Researcher: The binder covers a patch of helices and loops on a probable Fe(2+)-trafficking protein from Chloroflexota.

The target's sequence is: MARMVNCVKLGRELPGLDKPPFPGELGKRIYENISKQAYDMWPAQSTLIINHYGLNMADPEARKLLREQMEEFFFGQEAKMPEGWVPESDTPEPAGAGAKGGSQSSKGGGGASRKK

The starting minibinder, 72 residues long, is: NMEEEVFRILEEYAEEGSEEELFILLYVFRQAVKNGDVKAFERLVEEILRRTRDPILRRHLRRIRRVLRRYQ

In silico complex, binder last:
Amino acid sequence: MARMVNCVKLGRELPGLDKPPFPGELGKRIYENISKQAYDMWPAQSTLIINHYGLNMADPEARKLLREQMEEFFFGQEAKMPEGWVPESDTPEPAGAGAKGGSQSSKGGGGASRKK
Amino acid sequence: NMEEEVFRILEEYAEEGSEEELFILLYVFRQAVKNGDVKAFERLVEEILRRTRDPILRRHLRRIRRVLRRYQ
């Protein structure tokens, strides 16, 4: 039977991974908070990142960057759900009175879960 | 099996060395296994071995390389 997790990336209860994908804090965090469906989205994203930055995985700085991007990919959604999530997506920058994602009264952005 | 042996070696590295590098190496390894492209991972391990001076990383990567060759 697939175990269920409250997937923070997809925002609902979904089947999770069978075991932590990696040892350590990030692997445990993914195991507890990311569905298999969300985890399976990462390979395509990682390919885009590697190609965009021309990353060579033999380079330790490239590995560090990819790890940072993976962490943001899975858990940046928590940051994107706060005050800025809906208004910024549906509200183009009107009078240009703010950041592109926070033009309007969306000054509540930058919560603990966002980091732009 | 090969995946479990490599995973165990990388877990040991995470405790002695860099959790950050371990995390990415595990990810890359799992992608290689999923894609049936373990030789690409072996080539990566060899390239890292040529570049790094870290004796802990080198020791664990040599162990991983031995595992990969044994199952091929």

What is that surface like?

Modeller: The target offers a loop carrying F22 and P23, another carrying M57 and A58, and helices that mix nonpolar side chains with R63 and R67. The binder's second helix makes most of the contact, flanked by its first and third. Every structure and outcome here comes from computation, with no affinity measured. Each design is compared with its parent, the best one so far.

Researcher: Binder E47, in helix 3, rests against the target's A58. Which way does E47V shift affinity?

Modeller: Downward; predicted affinity drops, so the parent stays. No reliable bound structure emerges to explain it, though beta-branched valine may suit the helix less well than glutamate.

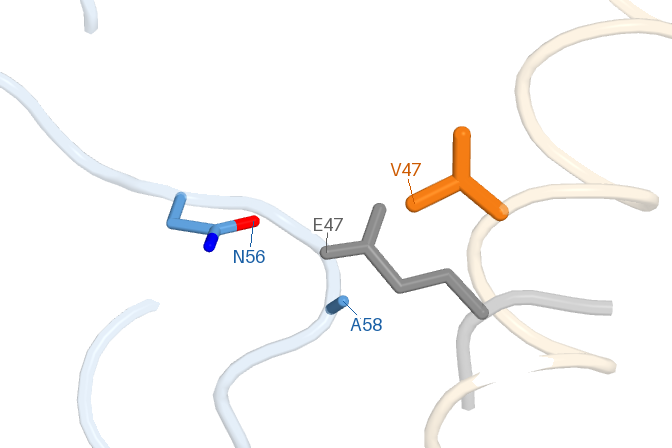
E47V beside target N56 and A58, with the old side chain gray, the new one orange and target residues blue. Dashes in these pictures mark polar contacts in a single prediction; the text goes by what most predictions agree on, which may be fewer bonds.

Researcher: Binder E19, in helix 2, hydrogen-bonds to the backbone of target E25. What happens to binding with E19Q?

Modeller: Nothing really; predicted binding is roughly unchanged, and E19 is kept. Glutamine loses the hydrogen bond and only grazes target G24 and E25, suggesting that this bond contributes little.

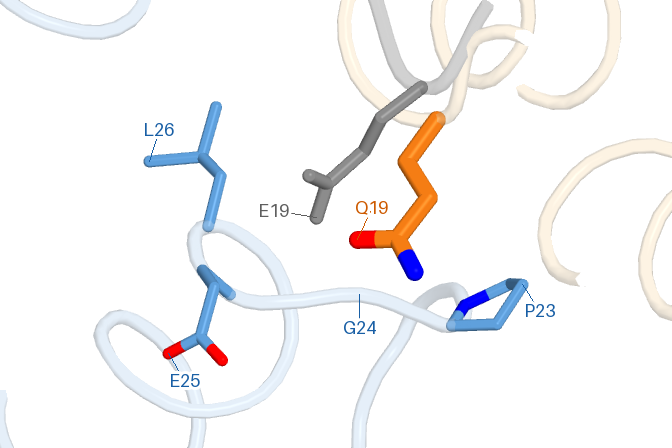
E19Q with target P23, G24, E25 and L26.

Researcher: Binder R51, in helix 3, also leans on target A58. Is R51Y deleterious to binding?

Modeller: Yes, it is predicted to be deleterious, and R51 stays. The new contacts are uncertain. Perhaps a rigid ring fits beside this loop less easily than a flexible arginine.

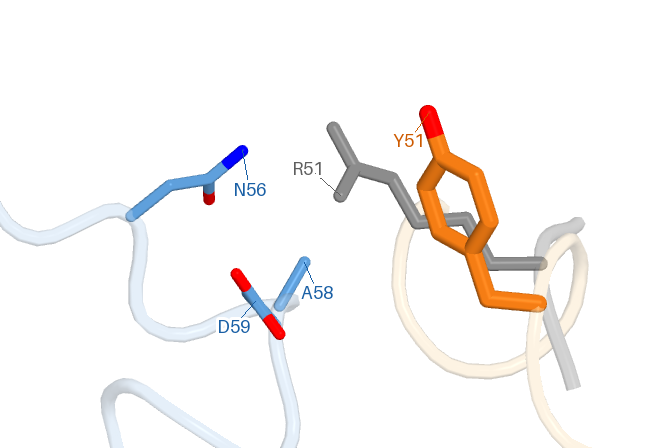
R51Y near target N56, A58 and D59.

Researcher: Back at binder E47, against target A58, does E47W hurt binding?

Modeller: Yes, it hurts modelled binding badly and is dropped. The binder cannot be placed with confidence. Since valine also fares worse, this position may prefer a flexible, polar side chain to a hydrophobic one.

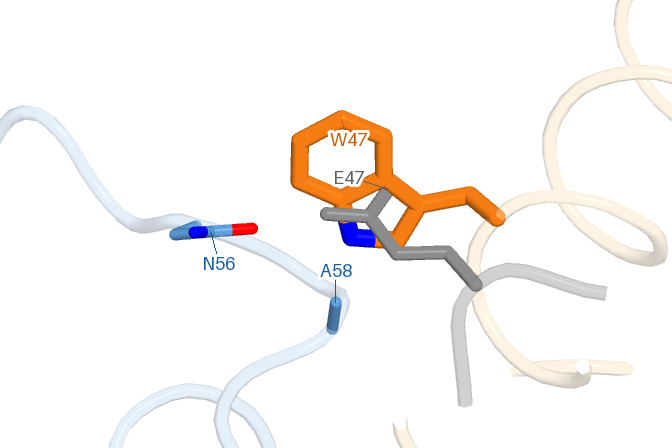
E47W next to target N56 and A58.

Researcher: In helix 2, binder I24 touches target R63, L66 and R67, while binder V28 touches target M57. Predict how I24W with V28P shifts affinity.

Modeller: Downward; affinity is expected to fall, and neither edit is kept. There is no dependable pose to inspect. Tryptophan could crowd the interface and proline could kink the helix, but their effects cannot be separated.

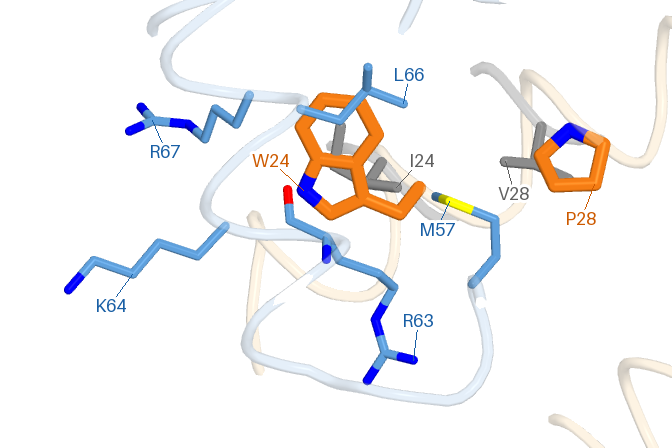
I24W and V28P among target M57, R63, L66 and R67.

Researcher: Binder F23, in helix 2, sits against target F22, L26, R67 and M70. What happens if we go with F23V?

Modeller: Predicted binding improves greatly, and this design becomes the parent. Valine keeps the contacts with target F22, L26 and M70 and gives up R67. The likely reading is that this hydrophobic patch accommodates a compact side chain more comfortably than a phenyl ring.

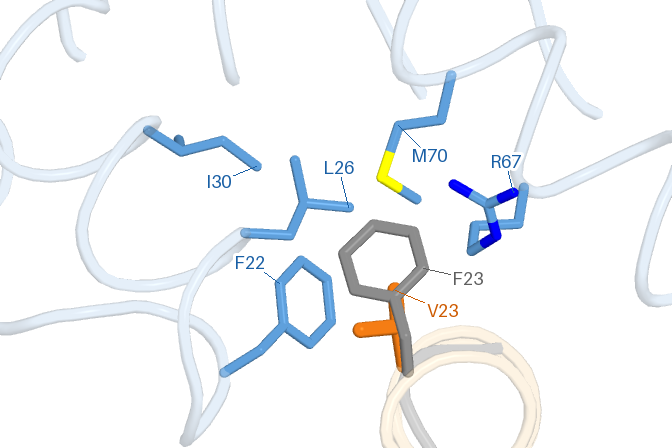
F23V with target F22, L26, R67 and M70.

Researcher: Binder V23 now occupies that patch, and binder L44, in helix 3, lies against target M57 and A58. Is V23W with L44Y deleterious?

Modeller: Yes, severely so in the prediction, and the parent stands. No trustworthy complex results. Both edits add aromatic bulk, so crowding is plausible at either site.

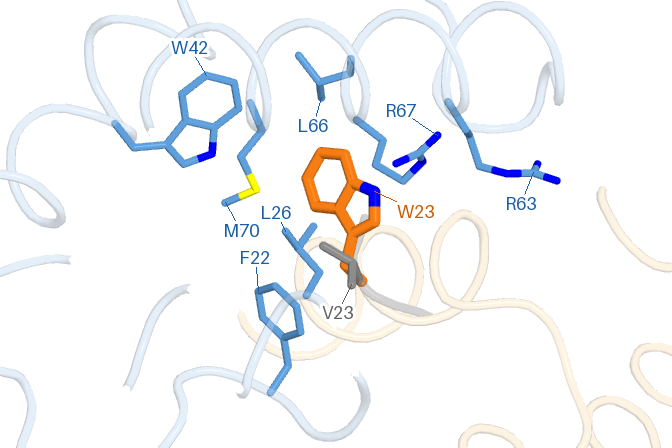
V23W amid target F22, L26, W42, L66 and M70.

Researcher: Binder E47 contacts target A58, and binder L57, in helix 4, just brushes target R63. Does E47V with L57G hurt binding?

Modeller: Yes, computed binding suffers greatly, so both are discarded. The bound arrangement is unresolved. E47V is already unfavorable in the starting design, and glycine may add to the damage by loosening helix 4.

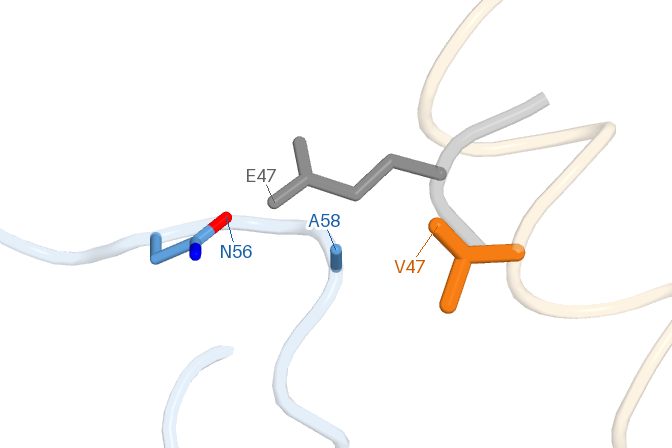
E47V alongside target N56 and A58.

Researcher: Binder E20, in helix 2, lies against target R67, and binder L44 against target M57 and A58. Which way does E20P with L44P move affinity?

Modeller: Steeply downward in the prediction; the parent is unchanged. No convincing pose remains. Proline lacks the backbone hydrogen that helical bonding needs, so either edit might distort a helix that meets the target.

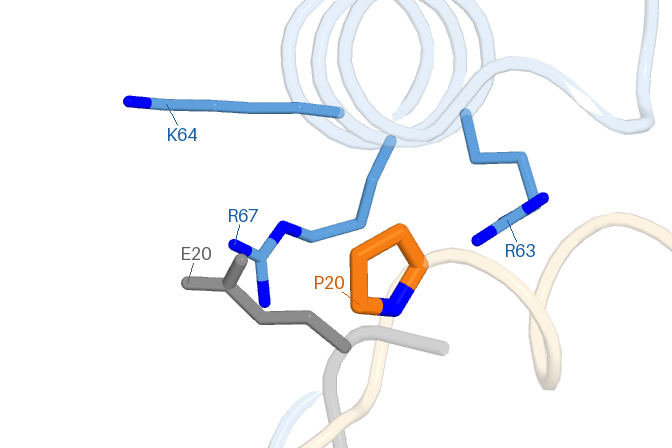
E20P near target R63, K64 and R67.

Researcher: Take the binder glutamates that touch target R67 and A58. What happens with E20R and E47K together?

Modeller: Modelled binding gets much weaker, and both glutamates stay. The new contacts cannot be assigned reliably. Swapping negative for positive charge near the target's R63, K64 and R67 could cause repulsion, though neither edit is isolated.

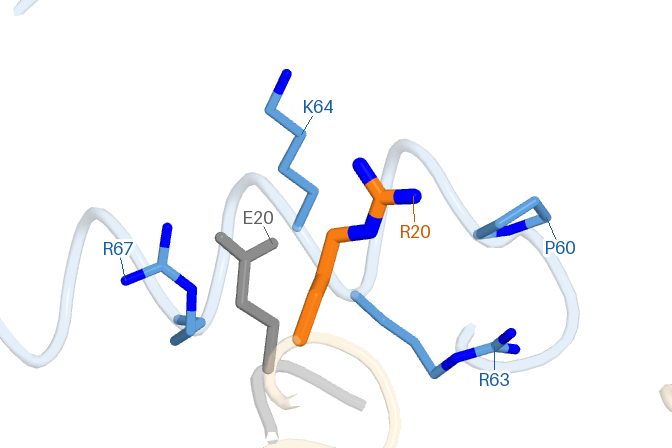
E20R, laid onto the earlier design's pose, with target P60, R63, K64 and R67.

Researcher: Is L44F alone deleterious, where the binder's leucine meets target M57 and A58?

Modeller: Yes, it is predicted to be strongly deleterious, so leucine remains. The pose is uncertain, but this time the loss belongs to position 44. A broad, flat ring probably fits poorly between the binder and this loop.

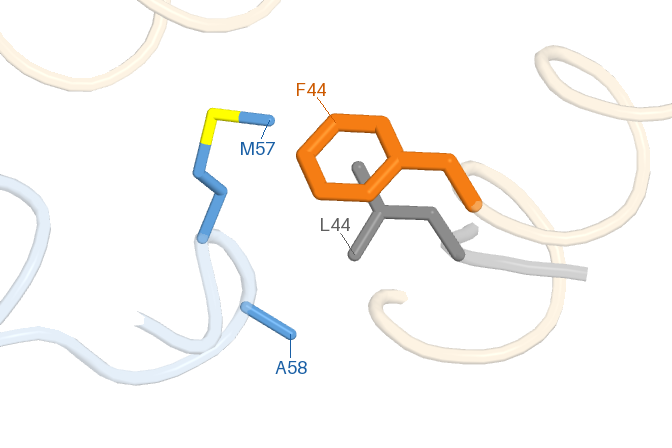
L44F beside target M57 and A58.

Researcher: In helix 2, binder Y27 touches target F22, W42 and S46, with a hydrogen bond to S46. Binder R30 hydrogen-bonds to the backbone of target P21. Does Y27W with R30M hurt binding?

Modeller: No, predicted binding is essentially unchanged, and the parent is retained. Both hydrogen bonds go, and methionine finds no lasting contact. Tryptophan, however, spreads across target F22, W42, P43, S46 and M70. Wider packing may offset the lost bonds, or those bonds may matter little.

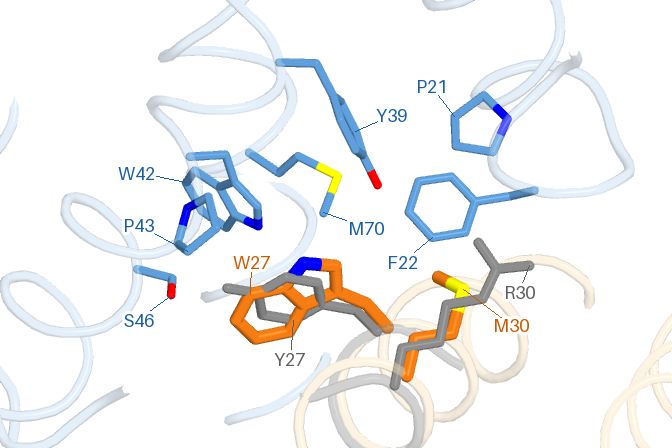
Y27W and R30M with target P21, F22, W42, P43, S46 and M70.

Researcher: Binder E20 touches target R67, and binder V23 touches target F22, L26 and M70. Predict the direction for E20A with V23E.

Modeller: Downward; computed affinity drops, and neither is adopted. The alanine scarcely reaches target R67. The new glutamate forms a salt bridge with that arginine and still touches target F22, but loses L26 and M70. The charge pair apparently fails to repay the lost packing.

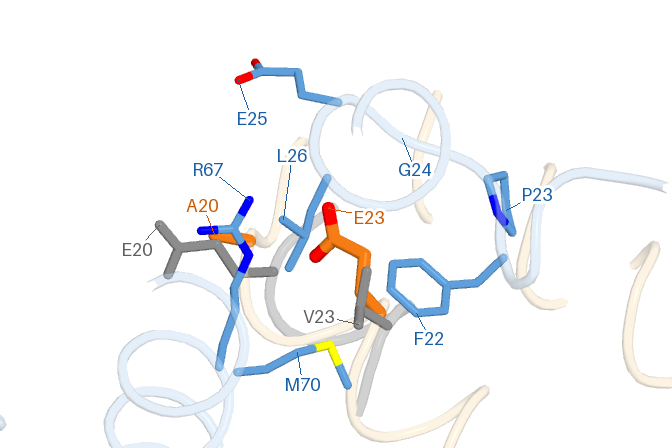
V23E and E20A with target F22, L26, R67 and M70.

Researcher: From the same parent contacts, what happens with E20S and V23E?

Modeller: Predicted binding gets weaker, so the parent holds. Serine only skims target R67. Binder E23 lies against target F22 and R67, again forming the salt bridge, while binder Y27 loses target F22. A charge in the hydrophobic patch is the suspected cause, but both designs also remove binder E20.

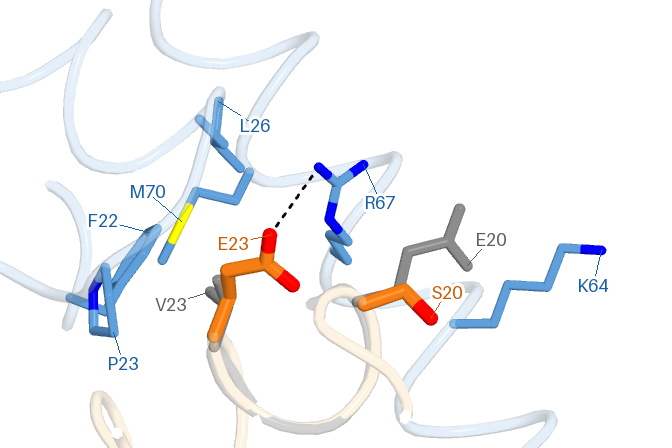
V23E and E20S with target F22, L26, K64, R67 and M70.

Researcher: Binder L22, in helix 2, rests on target P23, while binder P55, in helix 4, has no consistent contact with the target. Is L22A with P55R deleterious?

Modeller: No; it is predicted to be highly advantageous, and both edits enter the parent. Neither new residue holds a contact with the target. Elsewhere, binder A14 now meets target P23 and binder E21 gains packing against target R63, while binder V23 loses target L26. Alanine may let the target's loop settle differently, and replacing proline may steady helix 4. The contacts do not establish which edit matters.

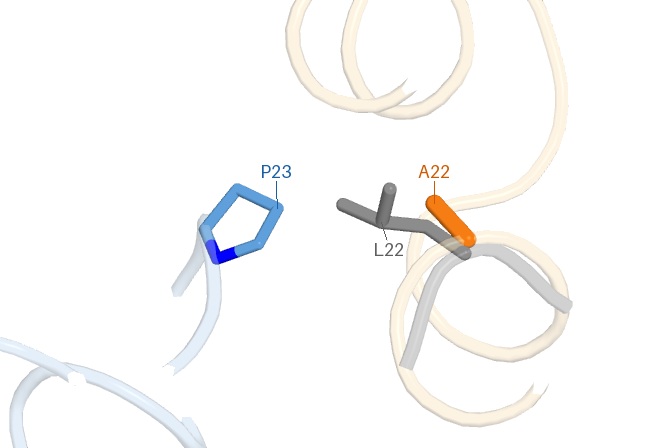
L22A beside target P23.

Researcher: Binder V23 now touches target F22 and M70, and binder I24 touches target R63, L66 and R67. Does V23F with I24Y hurt binding?

Modeller: Yes, it hurts greatly in the model, and both are rejected. No credible pose is available. Crowding would fit the earlier preference for valine over phenylalanine, although the tyrosine's share is unknown.

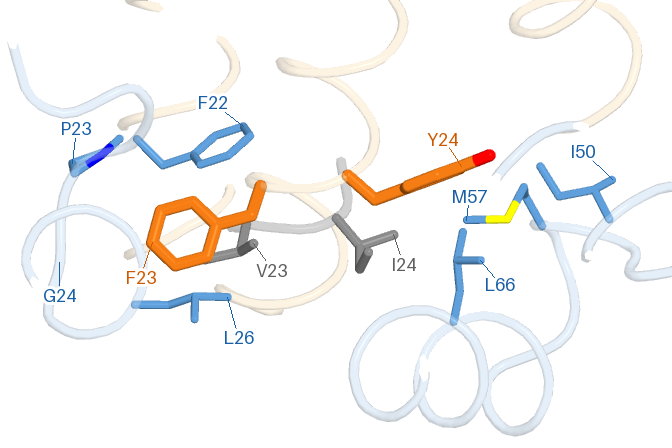
V23F and I24Y among target F22, L26, I50, M57 and L66.

Researcher: Binder E11, in helix 1, makes only glancing contact with target P23, and binder L44 sits on target M57 and A58. Which way does E11H with L44M shift affinity?

Modeller: Neither way; expected affinity is about the same, so the parent continues. Histidine settles against target P23, and methionine keeps leucine's contacts, though binder V23 loses target M70 and binder R51 loses target A58. Flexible methionine seems to fit where phenylalanine does not.

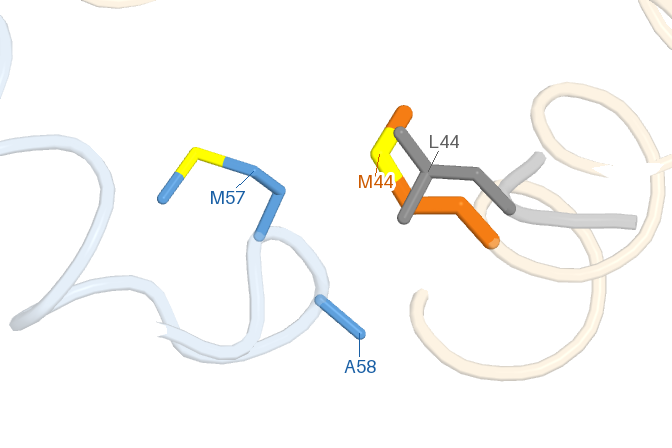
L44M next to target M57 and A58.

Researcher: With binder V23 against target F22 and M70, what happens if we go with V23A?

Modeller: Modelled binding gets weaker, and valine stays. Alanine reaches target F22 but not M70. Binder Y27 also loses target F22, and binder R30 comes close to the like-charged target K19. Alanine is probably too small to fill the patch.

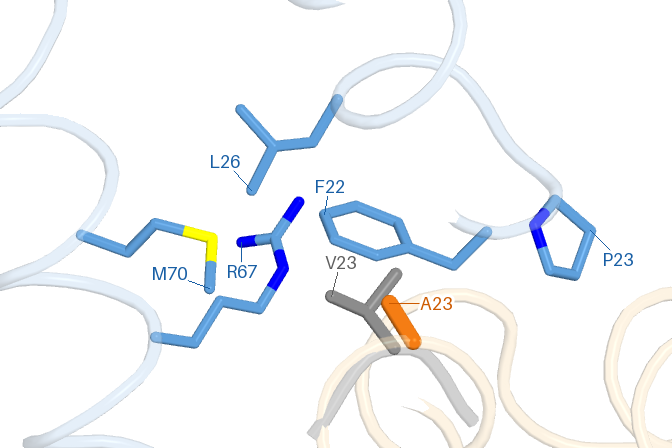
V23A with target F22, P23, L26, R67 and M70.

Researcher: Which design comes out best overall?

Modeller: The one carrying L22A, F23V and P55R. It is predicted to bind far better than the start, with a confidently modelled interface.

Its sequence is: NMEEEVFRILEEYAEEGSEEEAVILLYVFRQAVKNGDVKAFERLVEEILRRTRDRILRRHLRRIRRVLRRYQ

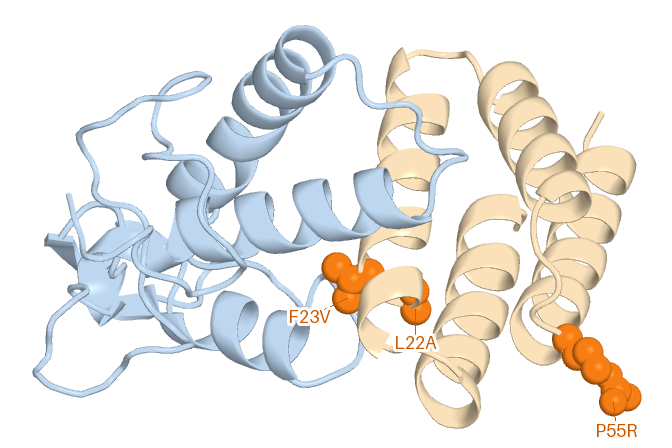
The whole final complex, with the target pale blue, the binder pale orange and side chains that differ from the start as orange spheres.

Researcher: So what does this target want from a binder?

Modeller: The predictions favor a helix 2 with closely fitted nonpolar side chains. Binder position 23, facing target F22 and M70, does best with valine among the residues tried: phenylalanine appears too large and alanine too small. Binder I24 covers target R63, L66 and R67, and binder V28 meets target M57. An aromatic at binder position 27 lies against target W42 and S46, with tryptophan tolerated alongside R30M. The acidic binder residues E20 and E21 complement the target's R67 and R63.

Along helix 3, facing the target's M57 and A58, the predictions favor leucine or perhaps methionine at 44, glutamate at 47 and arginine at 51. They also favor alanine at binder position 22 together with arginine at 55, although neither steadily touches the target.

They argue against aromatic rings at binder positions 23, 44, 47 and 51, and against valine at 47. On the less certain evidence of paired edits, they also discourage large rings at 24, glutamate at 23, positive charges at 20 and 47, and new prolines or glycines in the helices.